# Shaping a minibinder for HigB

The target is the bacterial mRNA interferase HigB: MRVISNKALTAFSMVHRDADAPLQAWRKIVETGAFSNYAELKGAFNATDKVGDFYVFDIGGNKYRVISSIHFNRQMLFVRHVFTHKEYDKWKS

The starting design is a 91-residue minibinder: NNPPKEMEVEINVEDFFKDPEIKKKYDRAIIRFLVAKNKNGDPIIDVQSVELFPKDGSPPIVLSGDEAEKLFEEIKEEMYFIIDEFLKENQ

Predicted starting complex, target first:
């Protein structure tokens, strides 16, 4: 599944250095996988939530969130936001 | 009358390009372009450059003009989808 794009992850990791390793590990799993639907995705990322039209990934043991839009038919994942847990709680409300 | 918007998109070469010589040498690309809307609200895209990053870590190569347009044509359909999705999300 094609992540659009790694630049959003690396930009966040420049500010939050401890996010780099877990975000890159997440990206590699997503990019090597071919998830056809939410159920398959949740099989690989069991903490994933679907919030409206977004898919929300828990990264680094609940420290970070990746907010995404996913088009399974095109095998594309759009990185909308990368948040700290605190930023996500504020955005969610 | 709206000014063109500058945009860039990073992609993995292997996931988008078909040309085996491009896929052999490069791992990622940054496409830079101007976007405006026509009278019907359809995006008009003017490719400014394609920056190719060699797999061996050599300095990136920046293509413009006809060379950039030729590369963009290979990936045009998927790039329009990406650009349109990004424009919707930012409005």
């Amino acid at each position: 599944m094609r992540v659009i794009s790694n630049k959003a992850l690396t930009a966040f990791s420049m500010v939050h250095r401890d996010a780099d390793a877990p975000l890159q590990a997440w990206r590699k799993i997503v990019e090597t996988g071919a998830f056809s639907n939410y159920a398959e995705l949740k099989g690989a990322f069991n903490a994933t939530d679907k919030v409206g039209d977004f898919y929300v990934f828990d990264i680094g043991g609940n420290k970070y969130r990746v907010i995404s839009s996913i088009h399974f038919n095109r095998q594309m994942l759009f990185v909308r936001h990368v948040f700290t847990h605190k930023e996500y709680d504020k955005w969610k409300s | 009358n709206n000014p063109p918007k500058e945009m860039e998109v990073e992609i993995n070469v292997e996931d988008f390009f078909k040309d085996p010589e491009i896929k052999k040498k490069y791992d990622r690309a940054i496409i830079r372009f101007l976007v405006a809307k026509n009278k019907n609200g359809d995006p008009i895209i003017d490719v400014q450059s394609v920056e190719l990053f060699p797999k061996d870590g050599s300095p990136p190569i920046v293509l413009s003009g006809d060379e950039a347009e030729k590369l963009f044509e290979e990936i045009k359909e998927e790039m329009y989808f990406i650009i349109d999705e990004f424009l919707k999300e930012n409005q």

The site combines HigB's first seven residues, a helix carrying R27 and E31, and a strand surface where hydrophobic I4, M76 and F78 lie among polar and charged neighbours. All structures and outcomes here come from computation, and none from experiment. Each mutant is built on the best design so far, the incumbent, and compared with it.

## 1. F16M

Binder loop residue F16 rests against target R2, I4 and M76. The F16M variant is predicted to perform far worse than the incumbent. No reliable pose emerges, but flexible methionine may be a poor substitute for a broad, rigid ring.

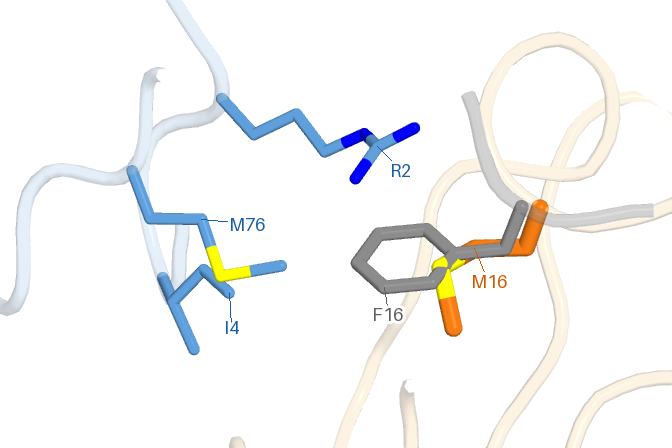
F16M beside target R2, I4 and M76, with the old side chain gray, the new one orange and target residues blue. Dashes in these pictures mark polar contacts in a single prediction; the discussion ignores those that don't recur across predictions.

## 2. E10H

On the binder's first strand, E10 hydrogen-bonds to the backbone of target K7. On this prediction, E10H would leave binding about the same. Histidine leans on K7 instead, perhaps an even trade, while binder D15 sits near the like charge of target E31. The incumbent stays.

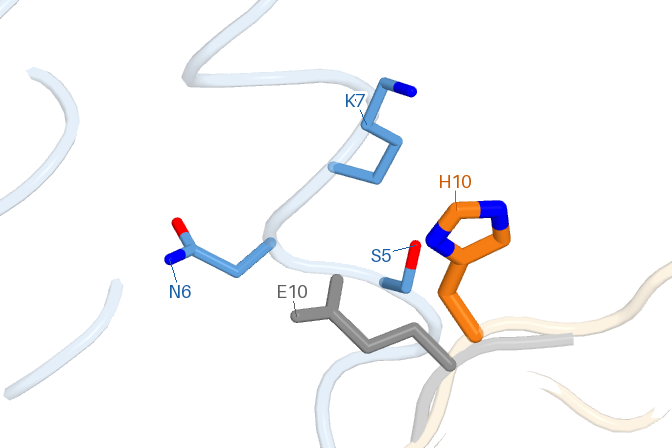
E10H beside target S5, N6 and K7.

## 3. E10D + D15E + F81I

Binder E10 bonds to target K7, D15 touches target R2 and makes a backbone hydrogen bond with it, and F81 nestles among target H71, R74, M76 and F78. Together, these replacements weaken the modelled interaction. The pose is uncertain, and no single change can take the blame.

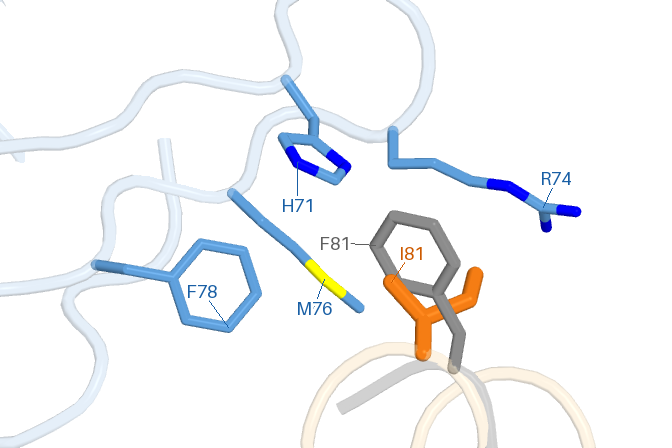
F81I among target H71, R74, M76 and F78.

## 4. E10D

Alone, E10D removes one carbon from the glutamate that bonds to target K7's backbone. Predicted binding improves, and this mutant becomes the incumbent.

D10 makes backbone hydrogen bonds with target S5 and N6, with a further hydrogen bond and packing at N6. The shorter side chain probably lets the strand settle closer. Binder R28 gains a salt bridge to target E31, and binder E8 packs against target K7, although binder N12 loses its bond to E31 and binder F16 leaves target M76.

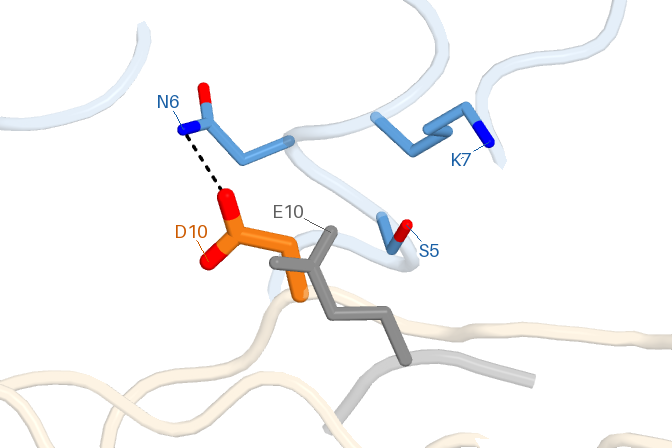
E10D beside target S5, N6 and K7.

## 5. F81A

On the binder's second helix, F81 contacts target H71, R74, M76 and F78. If F81A is made, binding is expected to be far poorer. There is no dependable pose; a methyl group presumably leaves most of the ring's space empty.

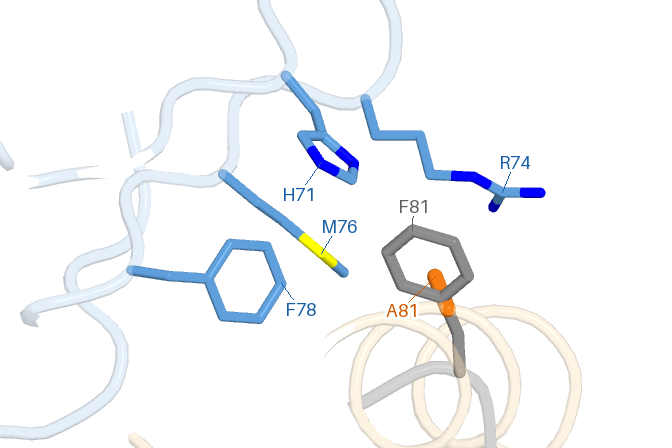
F81A among target H71, R74, M76 and F78.

## 6. E89F

Near the binder's end, E89 forms a salt bridge with target R80. The E89F variant is predicted to outperform the incumbent and takes its place. The ring lies against target F54, R80 and H81. Aromatic rings and arginine offer flat faces, and covering them may be worth more than an exposed charge pair.

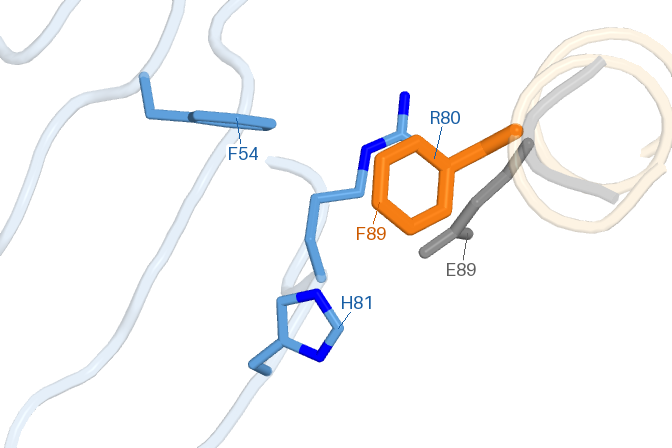
E89F beside target F54, R80 and H81.

## 7. D15L

Binder loop residue D15 touches target R2. On this prediction, D15L would make binding stronger, so it is kept. Leucine reaches both R2 and target E31, and binder N12 now packs against E31 too. A neutral side chain can plausibly cover their carbon stems without repelling the glutamate.

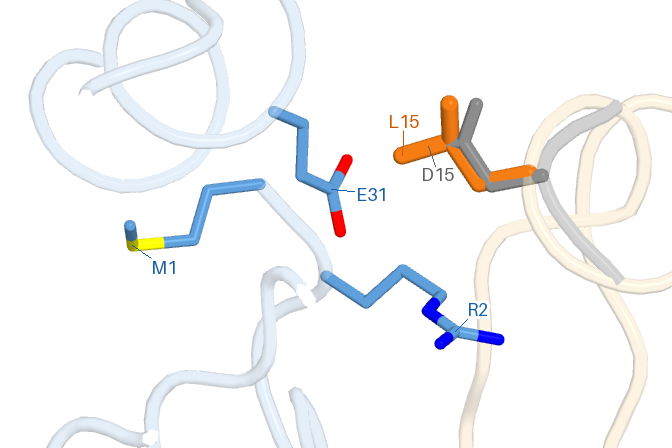
D15L beside target M1, R2 and E31.

## 8. E78D + E85S + F86Q

All three lie on the binder's second helix. E78 forms salt bridges with target R2 and R74 and touches M76; E85 pairs with target R80 and touches F78; F86 contacts target I4 and F78. The combination strengthens the computed interaction, and all three carry forward.

D78 keeps the R2 bridge and M76 contact, S85 still meets F78, and both S85 and Q86 hydrogen-bond to R80. Neutral polar partners may suit that arginine, but the individual contributions cannot be separated.

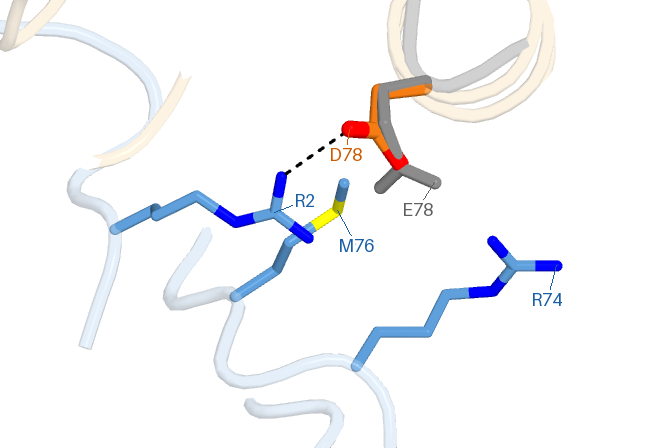
E78D beside target R2, R74 and M76.

## 9. V9I

V9, on the binder's first strand, only grazes target S5. With V9I, predicted binding worsens. Isoleucine adds no real contact, while neighbouring D10 loses its backbone bonds to target S5 and N6 and its packing against K7. The extra bulk may nudge the strand out of place.

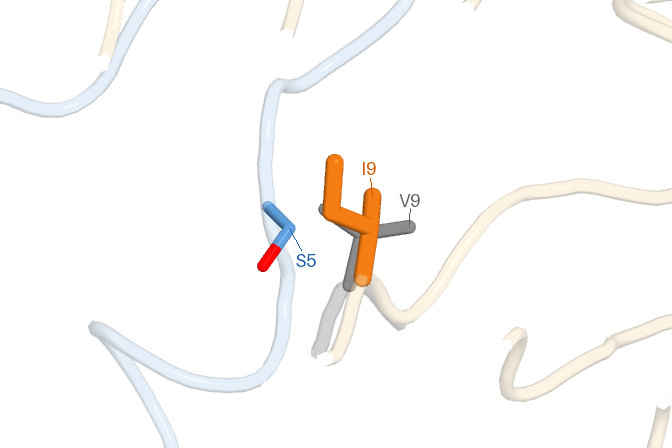
V9I near target S5.

## 10. R28N

On the binder's second strand, R28 pairs with target E31 while sitting near the positive charge of target R27. If R28N is made, binding is expected to be poorer. Asparagine finds no lasting contact, and binder D10 loses its hydrogen bonds to target S5 and N6. The salt bridge apparently outweighs any repulsion and may steady the first strand.

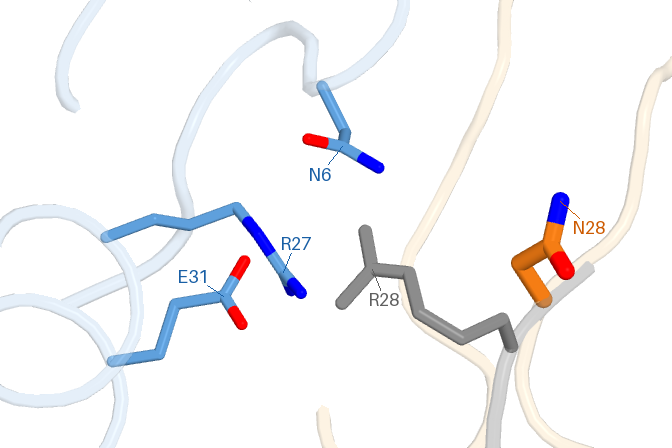
R28N near target N6, R27 and E31.

## 11. N12P

N12, on the binder's first strand, touches and hydrogen-bonds to target E31. The N12P variant is predicted to fare far worse than the incumbent. No trustworthy pose results. Proline lacks both the side-chain amide and a backbone NH, so it may remove the bond and distort the strand.

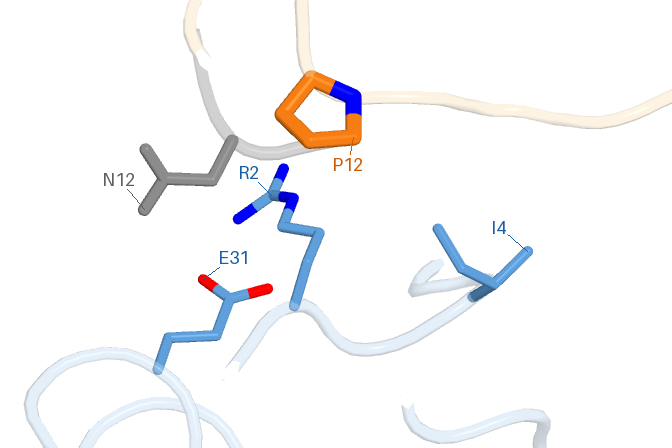
N12P near target R2, I4 and E31.

## 12. L15D + D78E + F89E

These replacements restore three starting residues. Binder L15 touches target R2 and E31, D78 meets target R2 and M76, and F89 covers target F54, R80 and H81. On this prediction, the trio would make binding far weaker. The pose is unresolved; lost packing may contribute, but the mutant does not isolate a cause.

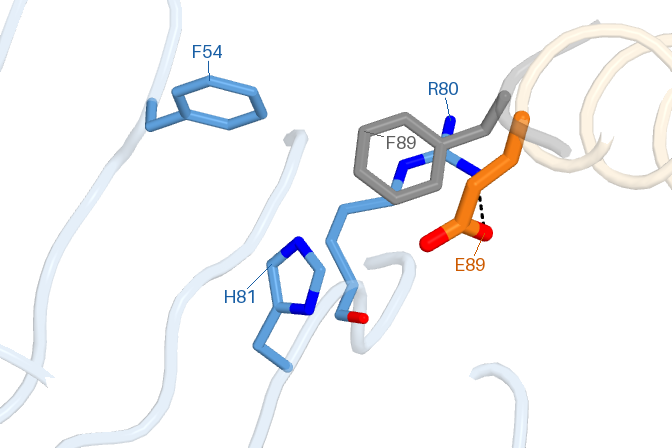
F89E beside target F54, R80 and H81.

## 13. L15D

Here only binder L15 changes, at its contact with target R2 and E31. L15D weakens the modelled interaction. Aspartate keeps just R2, and binder N12 loses both its hydrogen bond and its packing with E31, consistent with repulsion between the acids. The drop is smaller than the triple mutant's, suggesting that one or both of the other reversions also hurt.

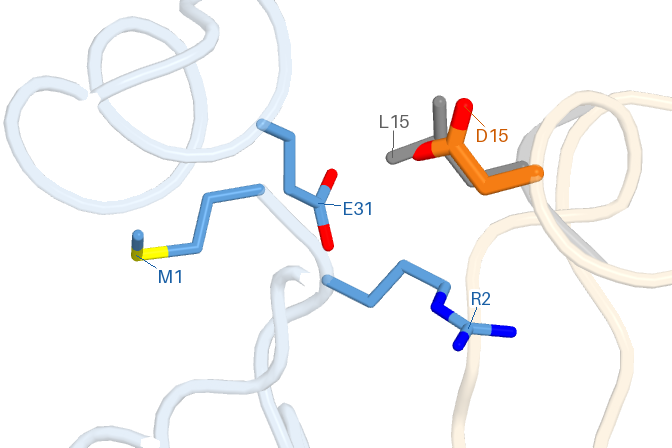
L15D beside target M1, R2 and E31.

## 14. D10Y

Binder D10 hydrogen-bonds with target S5 and N6 and rests against N6 and K7. With D10Y, predicted binding worsens sharply. Tyrosine retains only the K7 contact, binder E8 stops packing there, and binder R28 loses its bridge to target E31. The large ring probably prevents the close approach that aspartate allows.

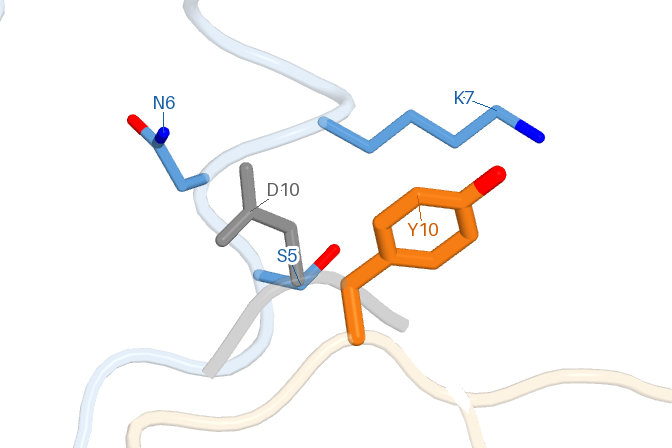
D10Y beside target S5, N6 and K7.

## 15. R28A

Binder R28 bridges to target E31, close to target R27. If R28A is made, binding is expected to be far poorer. No reliable pose is found. Like asparagine, alanine cannot supply the salt bridge, though the contacts do not explain its steeper fall.

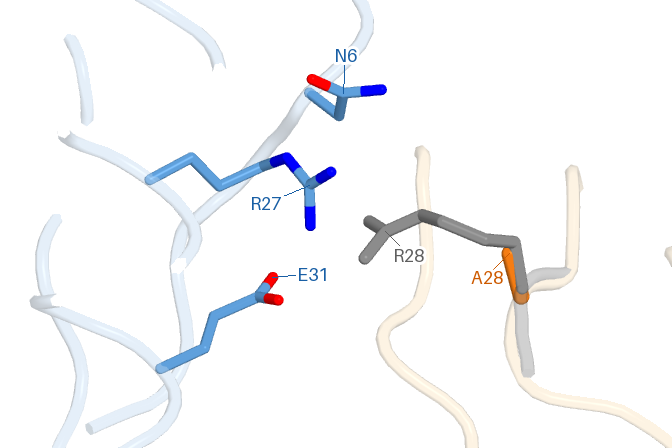
R28A, overlaid on the earlier design's pose, near target N6, R27 and E31.

## 16. F81L

F81L puts a branched hydrophobic side chain where the binder's ring meets target H71, R74, M76 and F78. This variant is predicted to perform far worse than the incumbent. Leucine touches only R74, suggesting that hydrophobicity without a ring's reach and flat shape is not enough.

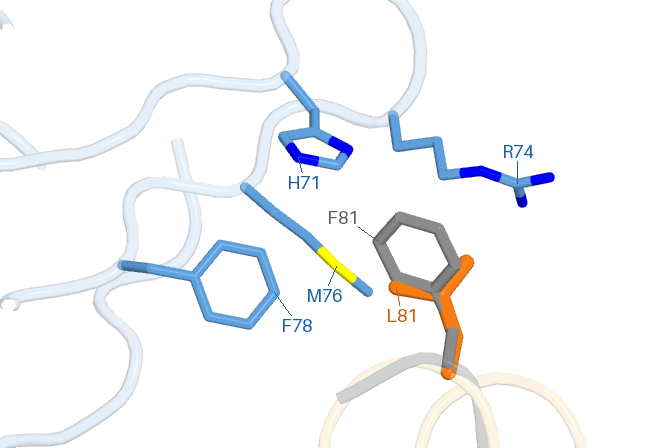
F81L among target H71, R74, M76 and F78.

## 17. F81Y

F81Y adds a hydroxyl to the same binder ring, amid target H71, R74, M76 and F78. On this prediction, binding would be about the same, so the incumbent stays. Tyrosine preserves all those contacts and hydrogen-bonds to H71, while binder E77 and D78 gain salt bridges to R74. The cost of shedding water may offset these polar additions.

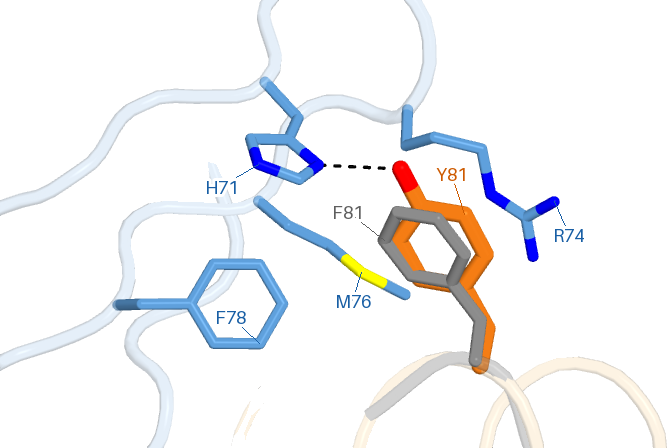
F81Y among target H71, R74, M76 and F78.

## 18. D10E + F81E + Q86F

Binder D10 lies along target S5, N6 and K7, F81 contacts target H71, R74, M76 and F78, and Q86 hydrogen-bonds to target R80. Replacing all three greatly weakens the computed interaction, leaving no dependable pose. A charge against M76 and F78 is a plausible culprit, but the other changes may contribute.

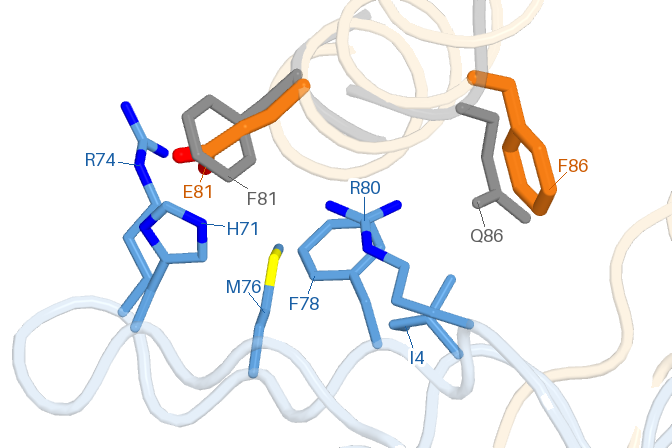
F81E + Q86F, overlaid on the earlier design's pose, near target I4, H71, R74, M76, F78 and R80.

## The final design

The best design overall carries E10D + D15L + E78D + E85S + F86Q + E89F. It is predicted to bind far better than the start, with a confidently modelled interface.

Its sequence is: NNPPKEMEVDINVELFFKDPEIKKKYDRAIIRFLVAKNKNGDPIIDVQSVELFPKDGSPPIVLSGDEAEKLFEEIKEDMYFIIDSQLKFNQ

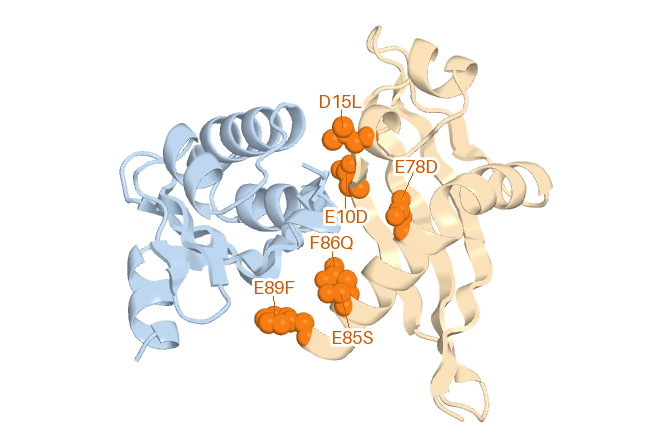
The final complex, with the target pale blue, the binder pale orange and side chains that differ from the start as orange spheres.

## What HigB wants from a binder

The predictions favor aromatic rings at three binder positions: phenylalanine or tyrosine at 81 against target H71, R74, M76 and F78, phenylalanine at 16 against target R2 and I4, and phenylalanine at 89 against target F54, R80 and H81.

They also favor a short aspartate at binder position 10, with valine beside it, for backbone bonding to target S5 and N6. Around target E31, they prefer the binder's hydrophobic L15, hydrogen-bonding N12 and positive R28. Binder D78, S85 and Q86 are favored as a set, offering polar partners to target R2 and R80. Binder E8 and I82 also contact the target, but their alternatives are untested.

The changes the predictions discourage in the binder are losing the ring at 16 or 81, adding bulk at 9 or 10, putting proline at 12 or aspartate at 15, and removing the arginine at 28.